# Designing a minibinder against endoribonuclease YbeY

The target was endoribonuclease YbeY from Pseudomonadota: MLRSFQRWLEAIPALRRRKGMSEINILIVDGKSGRDYNRRFRARDYATNVLSFPYEPVAGEASGLLGDLVICAPVVAREAREQGKDPRDHYAHLAIHGALHLLGHDHEDDAEAERMEALERRILAGFGIADPYRGAEG

The starting binder was: MSREEAERRFERFLRLFVRFGDEVPPGAVNFIFVLLDGRGFEVEAETLRRDPERVREEFVRRFQ

Plausible as they may seem, all structures and binding effects here were computed, not measured.

## The binder's strands and first helix

The first mutant put tryptophan in place of binder Phe33 and proline in place of Glu42. As far as predicted binding went, the pair was detrimental. Trp33 only grazed the target, where phenylalanine had rested against target Glu23. Pro42 kept the packing on target Leu2 but lost the hydrogen bond to its backbone.

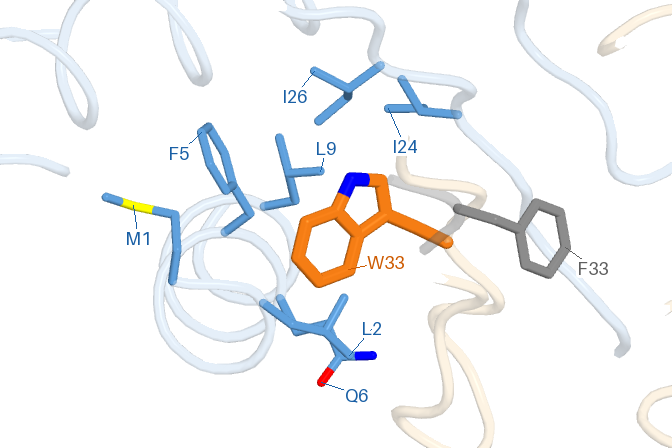
Tryptophan in place of Phe33 near target Leu2, Gln6 and Ile24, with the old side chain gray, the new one orange and target residues blue. Only one of the repeated predictions is pictured each time, with dashes for its possible hydrogen bonds; the text goes by what most predictions agree on, which may be fewer bonds.

With tryptophan in place of Phe31, on the first strand, the binder was predicted to bind about as strongly. Packing moved from target Leu27 to Ile28, and Trp31 gained a backbone hydrogen bond with Ile28 while binder Val29 lost one. It looked like an even trade, and the starting design remained the current lead.

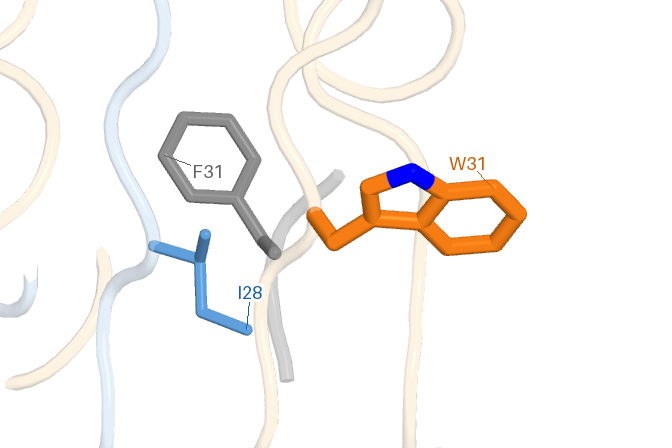
Tryptophan in place of Phe31 by target Ile28, with the old binder overlaid on the new pose.

Phenylalanine in place of Ile32 was annotated as roughly neutral for predicted affinity. Isoleucine had packed against target Leu2 and Phe5 and paired with the backbone of Ile26, which Phe32 merely brushed. The binder shifted, and new hydrogen bonds from its Arg9 and Arg12 may have compensated.

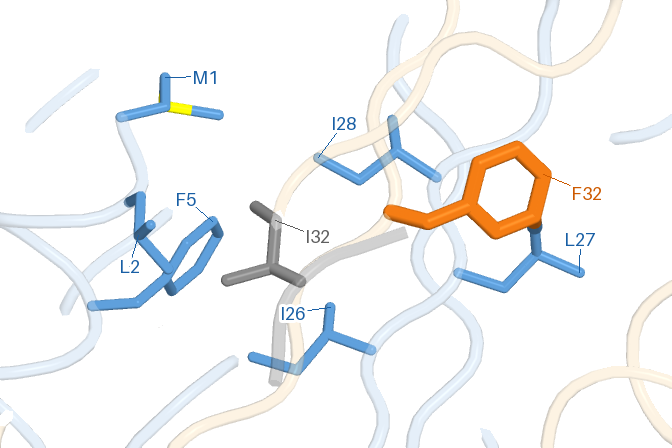
Phenylalanine in place of Ile32, with target Leu2, Phe5 and Ile26.

Next came tyrosine in place of both Arg12 and Phe13 on the first helix, which the model said likely diminished binding. Tyr12 packed against target Tyr55 and Leu65 but, being uncharged, could not replace the salt bridges to Glu23 and Glu61. Binder position 13 stayed marginal.

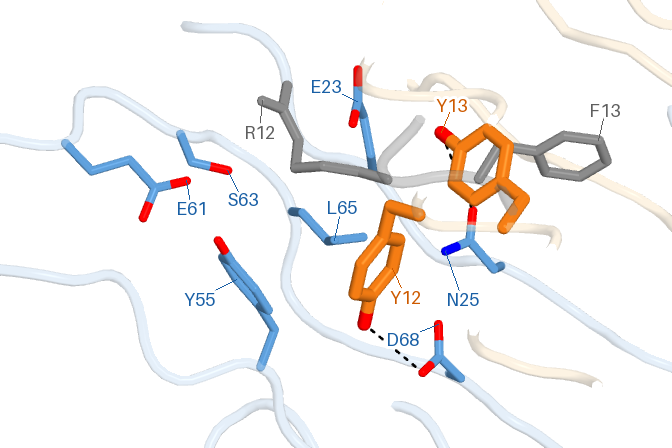
Tyrosines in place of Arg12 and Phe13, with target Glu23, Tyr55 and Glu61.

One mutant combined glycine in place of Phe20, phenylalanine in place of Ala28, tryptophan in place of Phe33 and glutamine in place of Asp37. For predicted binding, this was severely detrimental. The binder could not be placed reliably, so the cause was unclear, although glycine removed a helix side chain that had rested on target Tyr37.

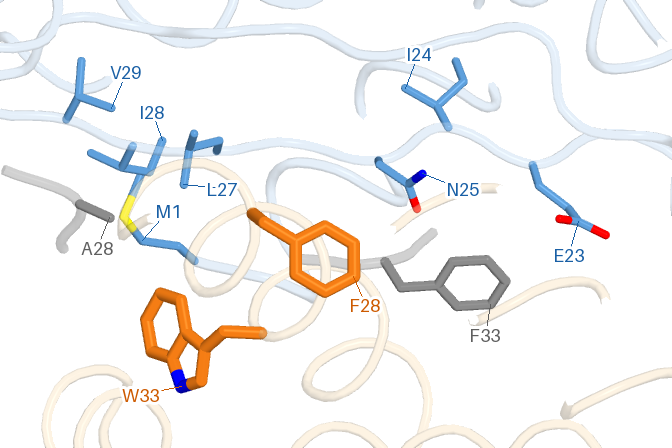
Tryptophan in place of Phe33 and phenylalanine in place of Ala28, overlaid on the earlier pose near target Glu23 and Val29.

The mutant with isoleucine in place of Leu16 and leucine in place of Asn30 probably bound more strongly, by the model's estimate, and became the current lead. Ile16 retained the contacts with target Leu27 and Asp68. Leu30 kept its packing and backbone pairing with target Ile28 and also reached Met1. A nonpolar side chain plausibly suited those neighbours, though neither mutation was tested alone.

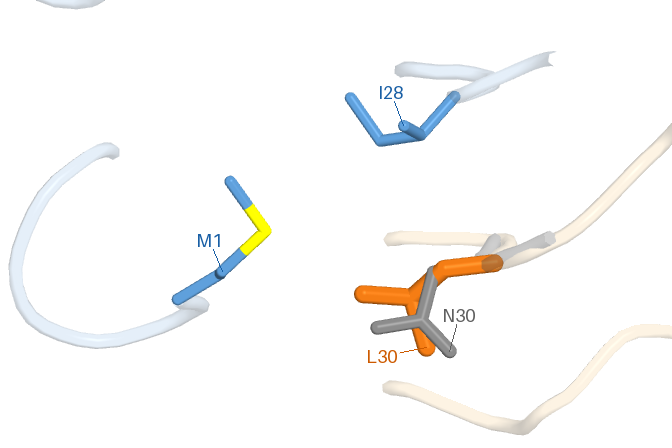
Leucine in place of Asn30, with target Met1 and Ile28.

Aspartate in place of Glu5, lysine in place of Arg9, tyrosine in place of Phe13 and leucine in place of Ile16 were together predicted to reduce affinity. Lys9 preserved the salt bridge to target Glu23 but lost arginine's packing and hydrogen bond with Met21. Asp5 made no lasting contact, Tyr13 loosened its hold on target Asn25, and Leu16 traded target Leu27 for Asn25.

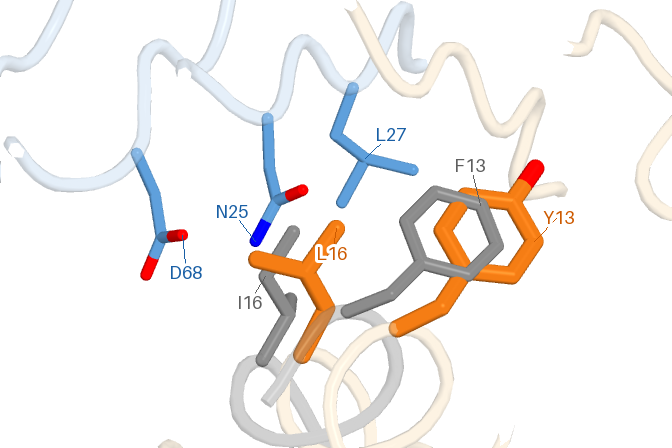
Leucine in place of Ile16 and tyrosine in place of Phe13, with target Asn25, Leu27 and Asp68.

Another mutant carried arginine in place of Met1, threonine in place of Ile16, serine in place of Phe33 and histidine in place of Gly38. According to the model, it likely weakened binding. Thr16 hydrogen-bonded to target Asp68 and Ser33 to Glu23 and Asn25, while His38 picked up the target Met21 contact that Arg1 lost. The new hydrogen bonds perhaps failed to repay the lost nonpolar packing at binder positions 16 and 33.

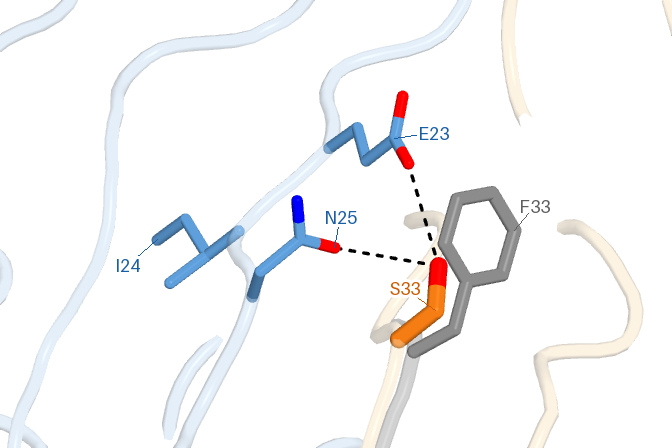
Serine in place of Phe33, with target Glu23 and Asn25.

## The first strand and its flanking loops

Methionine in place of Ala28, isoleucine in place of Val34, histidine in place of Leu35 and glutamine in place of Asp37 came next. In terms of predicted binding, the set was very damaging. Val34 had packed on target Gln6 and Leu9, and Leu35 on Met21 and Glu23, but no trustworthy pose emerged to show what went wrong.

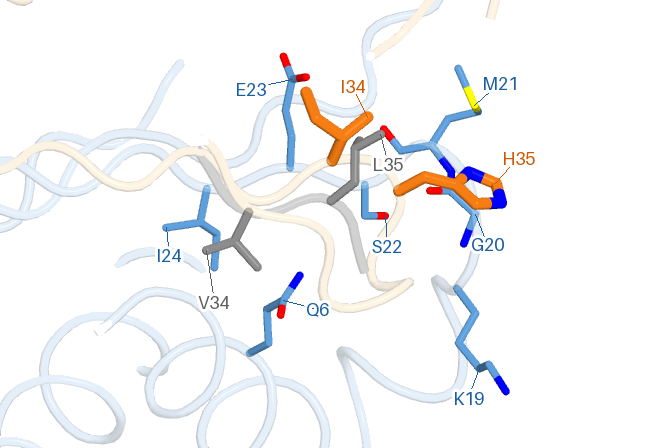
Isoleucine in place of Val34 and histidine in place of Leu35, overlaid on the earlier pose near target Gln6, Met21 and Glu23.

With glutamine in place of Arg19, threonine in place of Val29, phenylalanine in place of Leu36 and glutamate in place of Asp37, the binder was expected to bind far less strongly. The pose moved, and Gln19 lost the salt bridge to target Asp68. Thr29 and Phe36 lost backbone pairing with target Ile28 and Ser22, respectively, suggesting that the strand had loosened at both ends. New contacts from Phe36 to target Glu10 and Glu37 to target Met21 evidently did not compensate.

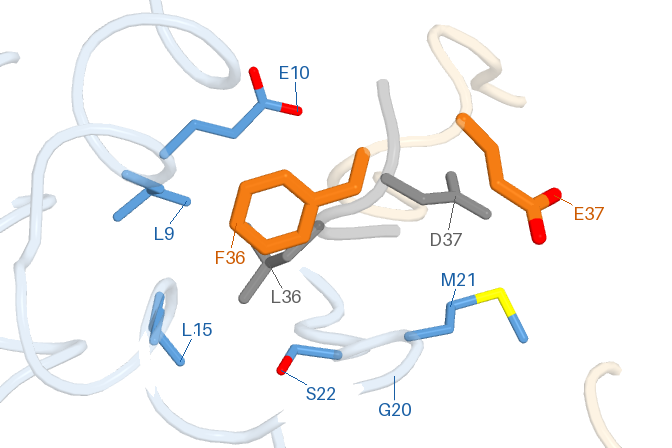
Phenylalanine in place of Leu36 and glutamate in place of Asp37, with target Glu10, Leu15 and Met21.

Alanine in place of Gly40, on the second strand, was annotated as affinity-reducing in the prediction. The added methyl group reached target Leu2, but binder Met1 and Arg9 stopped packing on target Met21, and binder Phe13 on target Asn25. Those distant losses may have outweighed the local gain.

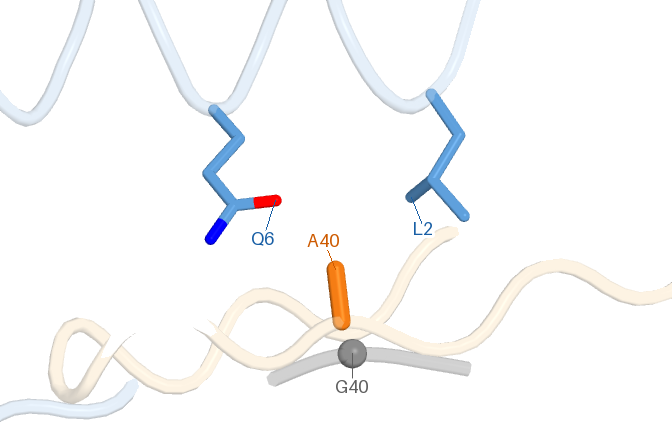
Alanine in place of Gly40, with target Leu2 and Gln6.

From what the model said, tyrosine in place of Ile32 likely enhanced binding greatly, and this mutant became the current lead. The binder shifted so that Tyr32 left target Leu2, Phe5 and Ile26 to pack against and hydrogen-bond with Glu23. Binder Phe33 took over that hydrophobic patch and paired with the backbone of target Ile24, so the strand had changed register.

Phenylalanine at position 32 had been neutral, which suggested that the hydroxyl mattered, although that comparison involved a different parent design.

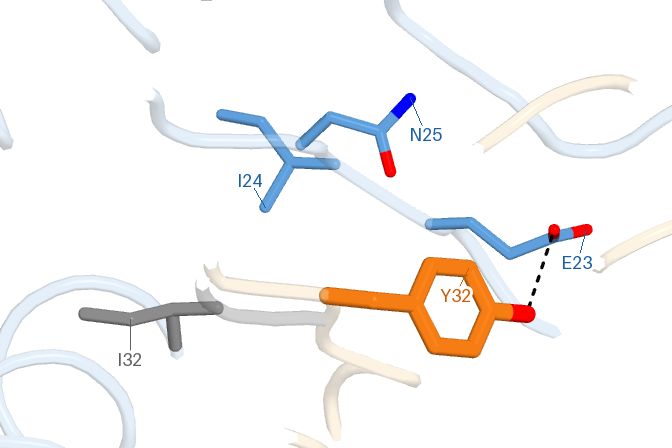
Tyrosine in place of Ile32 by target Glu23, Ile24 and Asn25, with the old binder overlaid on the new pose.

## The helix face and the strand hairpin

The next mutant had leucine in place of Ile16, methionine in place of Phe33, isoleucine in place of Val34 and alanine in place of Gly40. Predicted binding benefited, and all four were carried into the current lead. Leu16 reached target Phe53, flexible Met33 fitted among target Leu2, Phe5, Ile24 and Ile26, Ile34 stayed on target Met21, and Ala40 met target Leu2. Binder Arg12 and Arg15 also gained hydrogen bonds.

No single mutation could be credited. Alanine at 40 had been unfavorable alone in the earlier pose, so either its context mattered or the others outweighed it.

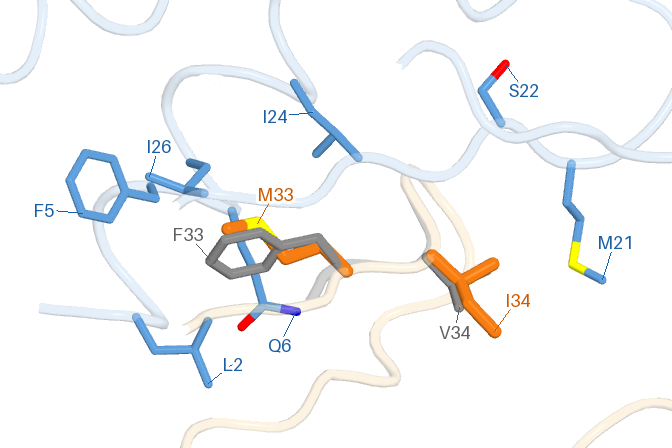
Methionine in place of Phe33 and isoleucine in place of Val34, with target Leu2, Phe5, Met21 and Ile26.

The mutant with valine in place of Leu16 was predicted to bind less strongly. The shorter side chain touched target Asn25, Leu27 and Asp68 but no longer reached Phe53. Binder Arg12 also swapped its bonds to target Asn25, Tyr55 and Glu61 for ones to Phe53 and Asp68. Leucine's reach seemed useful in this pose.

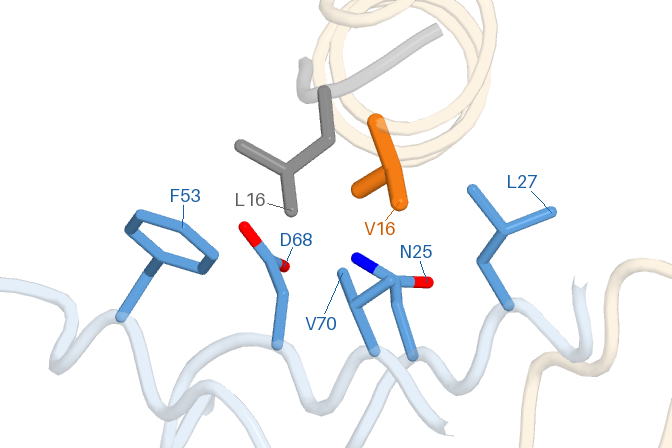
Valine in place of Leu16, with target Leu27, Phe53 and Asp68.

Glutamine in place of Arg12, leucine in place of Phe13, and tyrosine in place of both Ile34 and Leu36 were jointly classed as lowering predicted affinity. Leu13 and the tyrosines added contacts, including hydrogen bonds from Tyr36 to the backbone of target Glu10 and Arg16. However, Gln12 lost the salt bridge to target Glu61 and hydrogen bonds to Asn25 and Tyr55, and binder Arg15 lost contacts too. The helix's polar network may have mattered more.

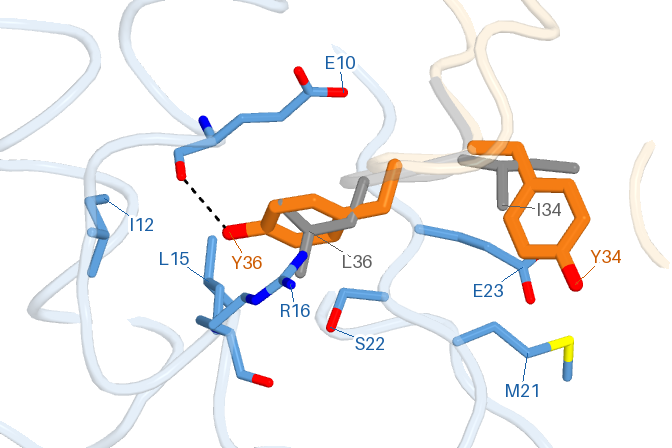
Tyrosines in place of Ile34 and Leu36, with target Glu10, Arg16, Met21 and Glu23.

Glutamate in place of Asp37, in the hairpin loop, likely diminished binding according to the model. Both side chains lay against target Met21, so the local contacts offered no explanation. Further away, binder Arg12 again exchanged target Glu61 for Asp68.

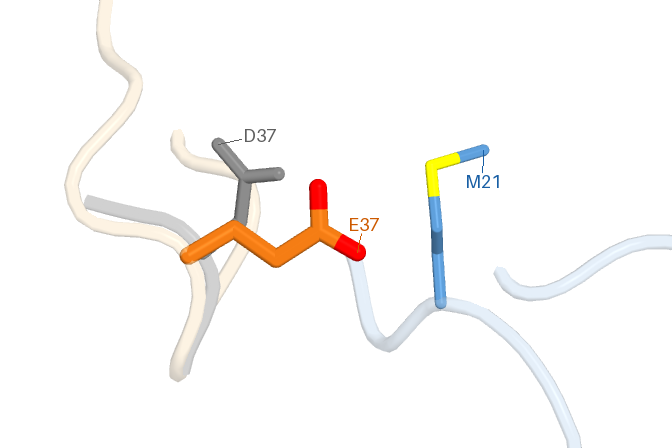
Glutamate in place of Asp37, with target Met21.

Lysine in place of Arg39 and leucine in place of Phe41, both on the second strand, were detrimental to predicted binding. Before and after, these positions only skimmed target Gln6 and Leu2, respectively, and the contacts did not account for the drop.

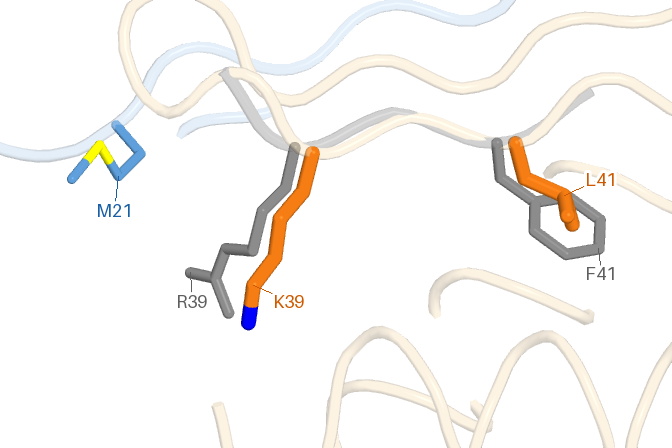
Lysine in place of Arg39 and leucine in place of Phe41, with target Met21.

With leucine in place of Ala28 and tyrosine in place of Leu36, the modelled binder probably bound far less strongly. Leu28 added packing on target Ile28, and Tyr36 again hydrogen-bonded to the target backbone, while binder Arg12 lost its bonds to target Asn25, Tyr55 and Glu61. Milder setbacks had shown that same loss, so it did not explain the size of this one.

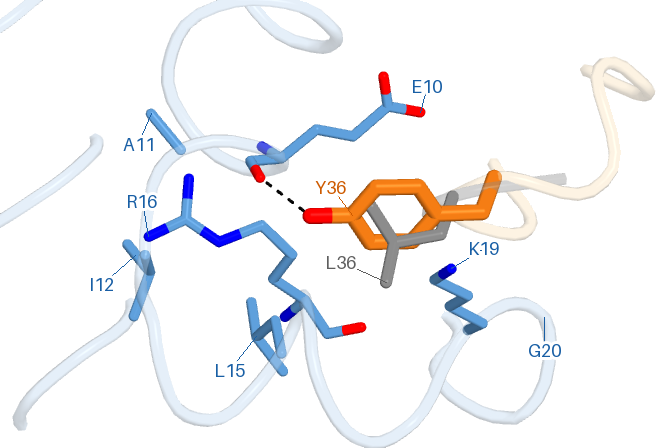
Tyrosine in place of Leu36, with target Glu10, Leu15 and Arg16.

## The whole interface

The best design carried Leu30, Tyr32, Met33, Ile34 and Ala40, with position 16 back at leucine. It had a confidently modelled interface and was predicted to bind far better than the start.

Its sequence was: MSREEAERRFERFLRLFVRFGDEVPPGAVLFYMILLDGRAFEVEAETLRRDPERVREEFVRRFQ

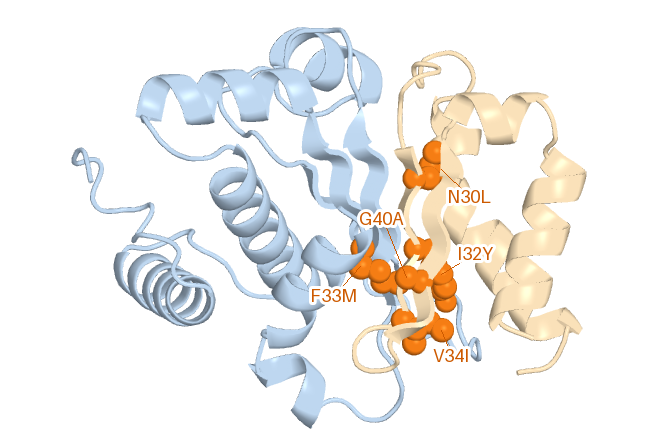
The final complex, with the target pale blue, the binder pale orange and side chains that differ from the start as orange spheres.

The predictions favored a binder strand paired along the target's edge strand, with binder positions 29, 31, 33 and 35 bonding to the backbone of target Ile28, Ile26, Ile24 and Ser22. Hydrophobic binder Phe31, Met33 and Leu35 covered the patch running from target Leu2 and Phe5 to Leu9 and Leu15. On the strand's other face, binder Leu30 lay on target Leu27 and Tyr32 hydrogen-bonded to target Glu23. That tyrosine gave the only predicted gain traceable to a single mutation.

On the binder's helix, the favored design had arginines at 9, 12 and 15 facing target Glu23, Glu61 and Asp68, with hydrophobic Leu16 and Phe20 against target Phe53.

The predictions argued against valine at binder position 16 and glutamate at 37. Less directly, since these came only in combinations, they disfavored an uncharged residue at 12, a bulky one at 28 and aromatics at 36.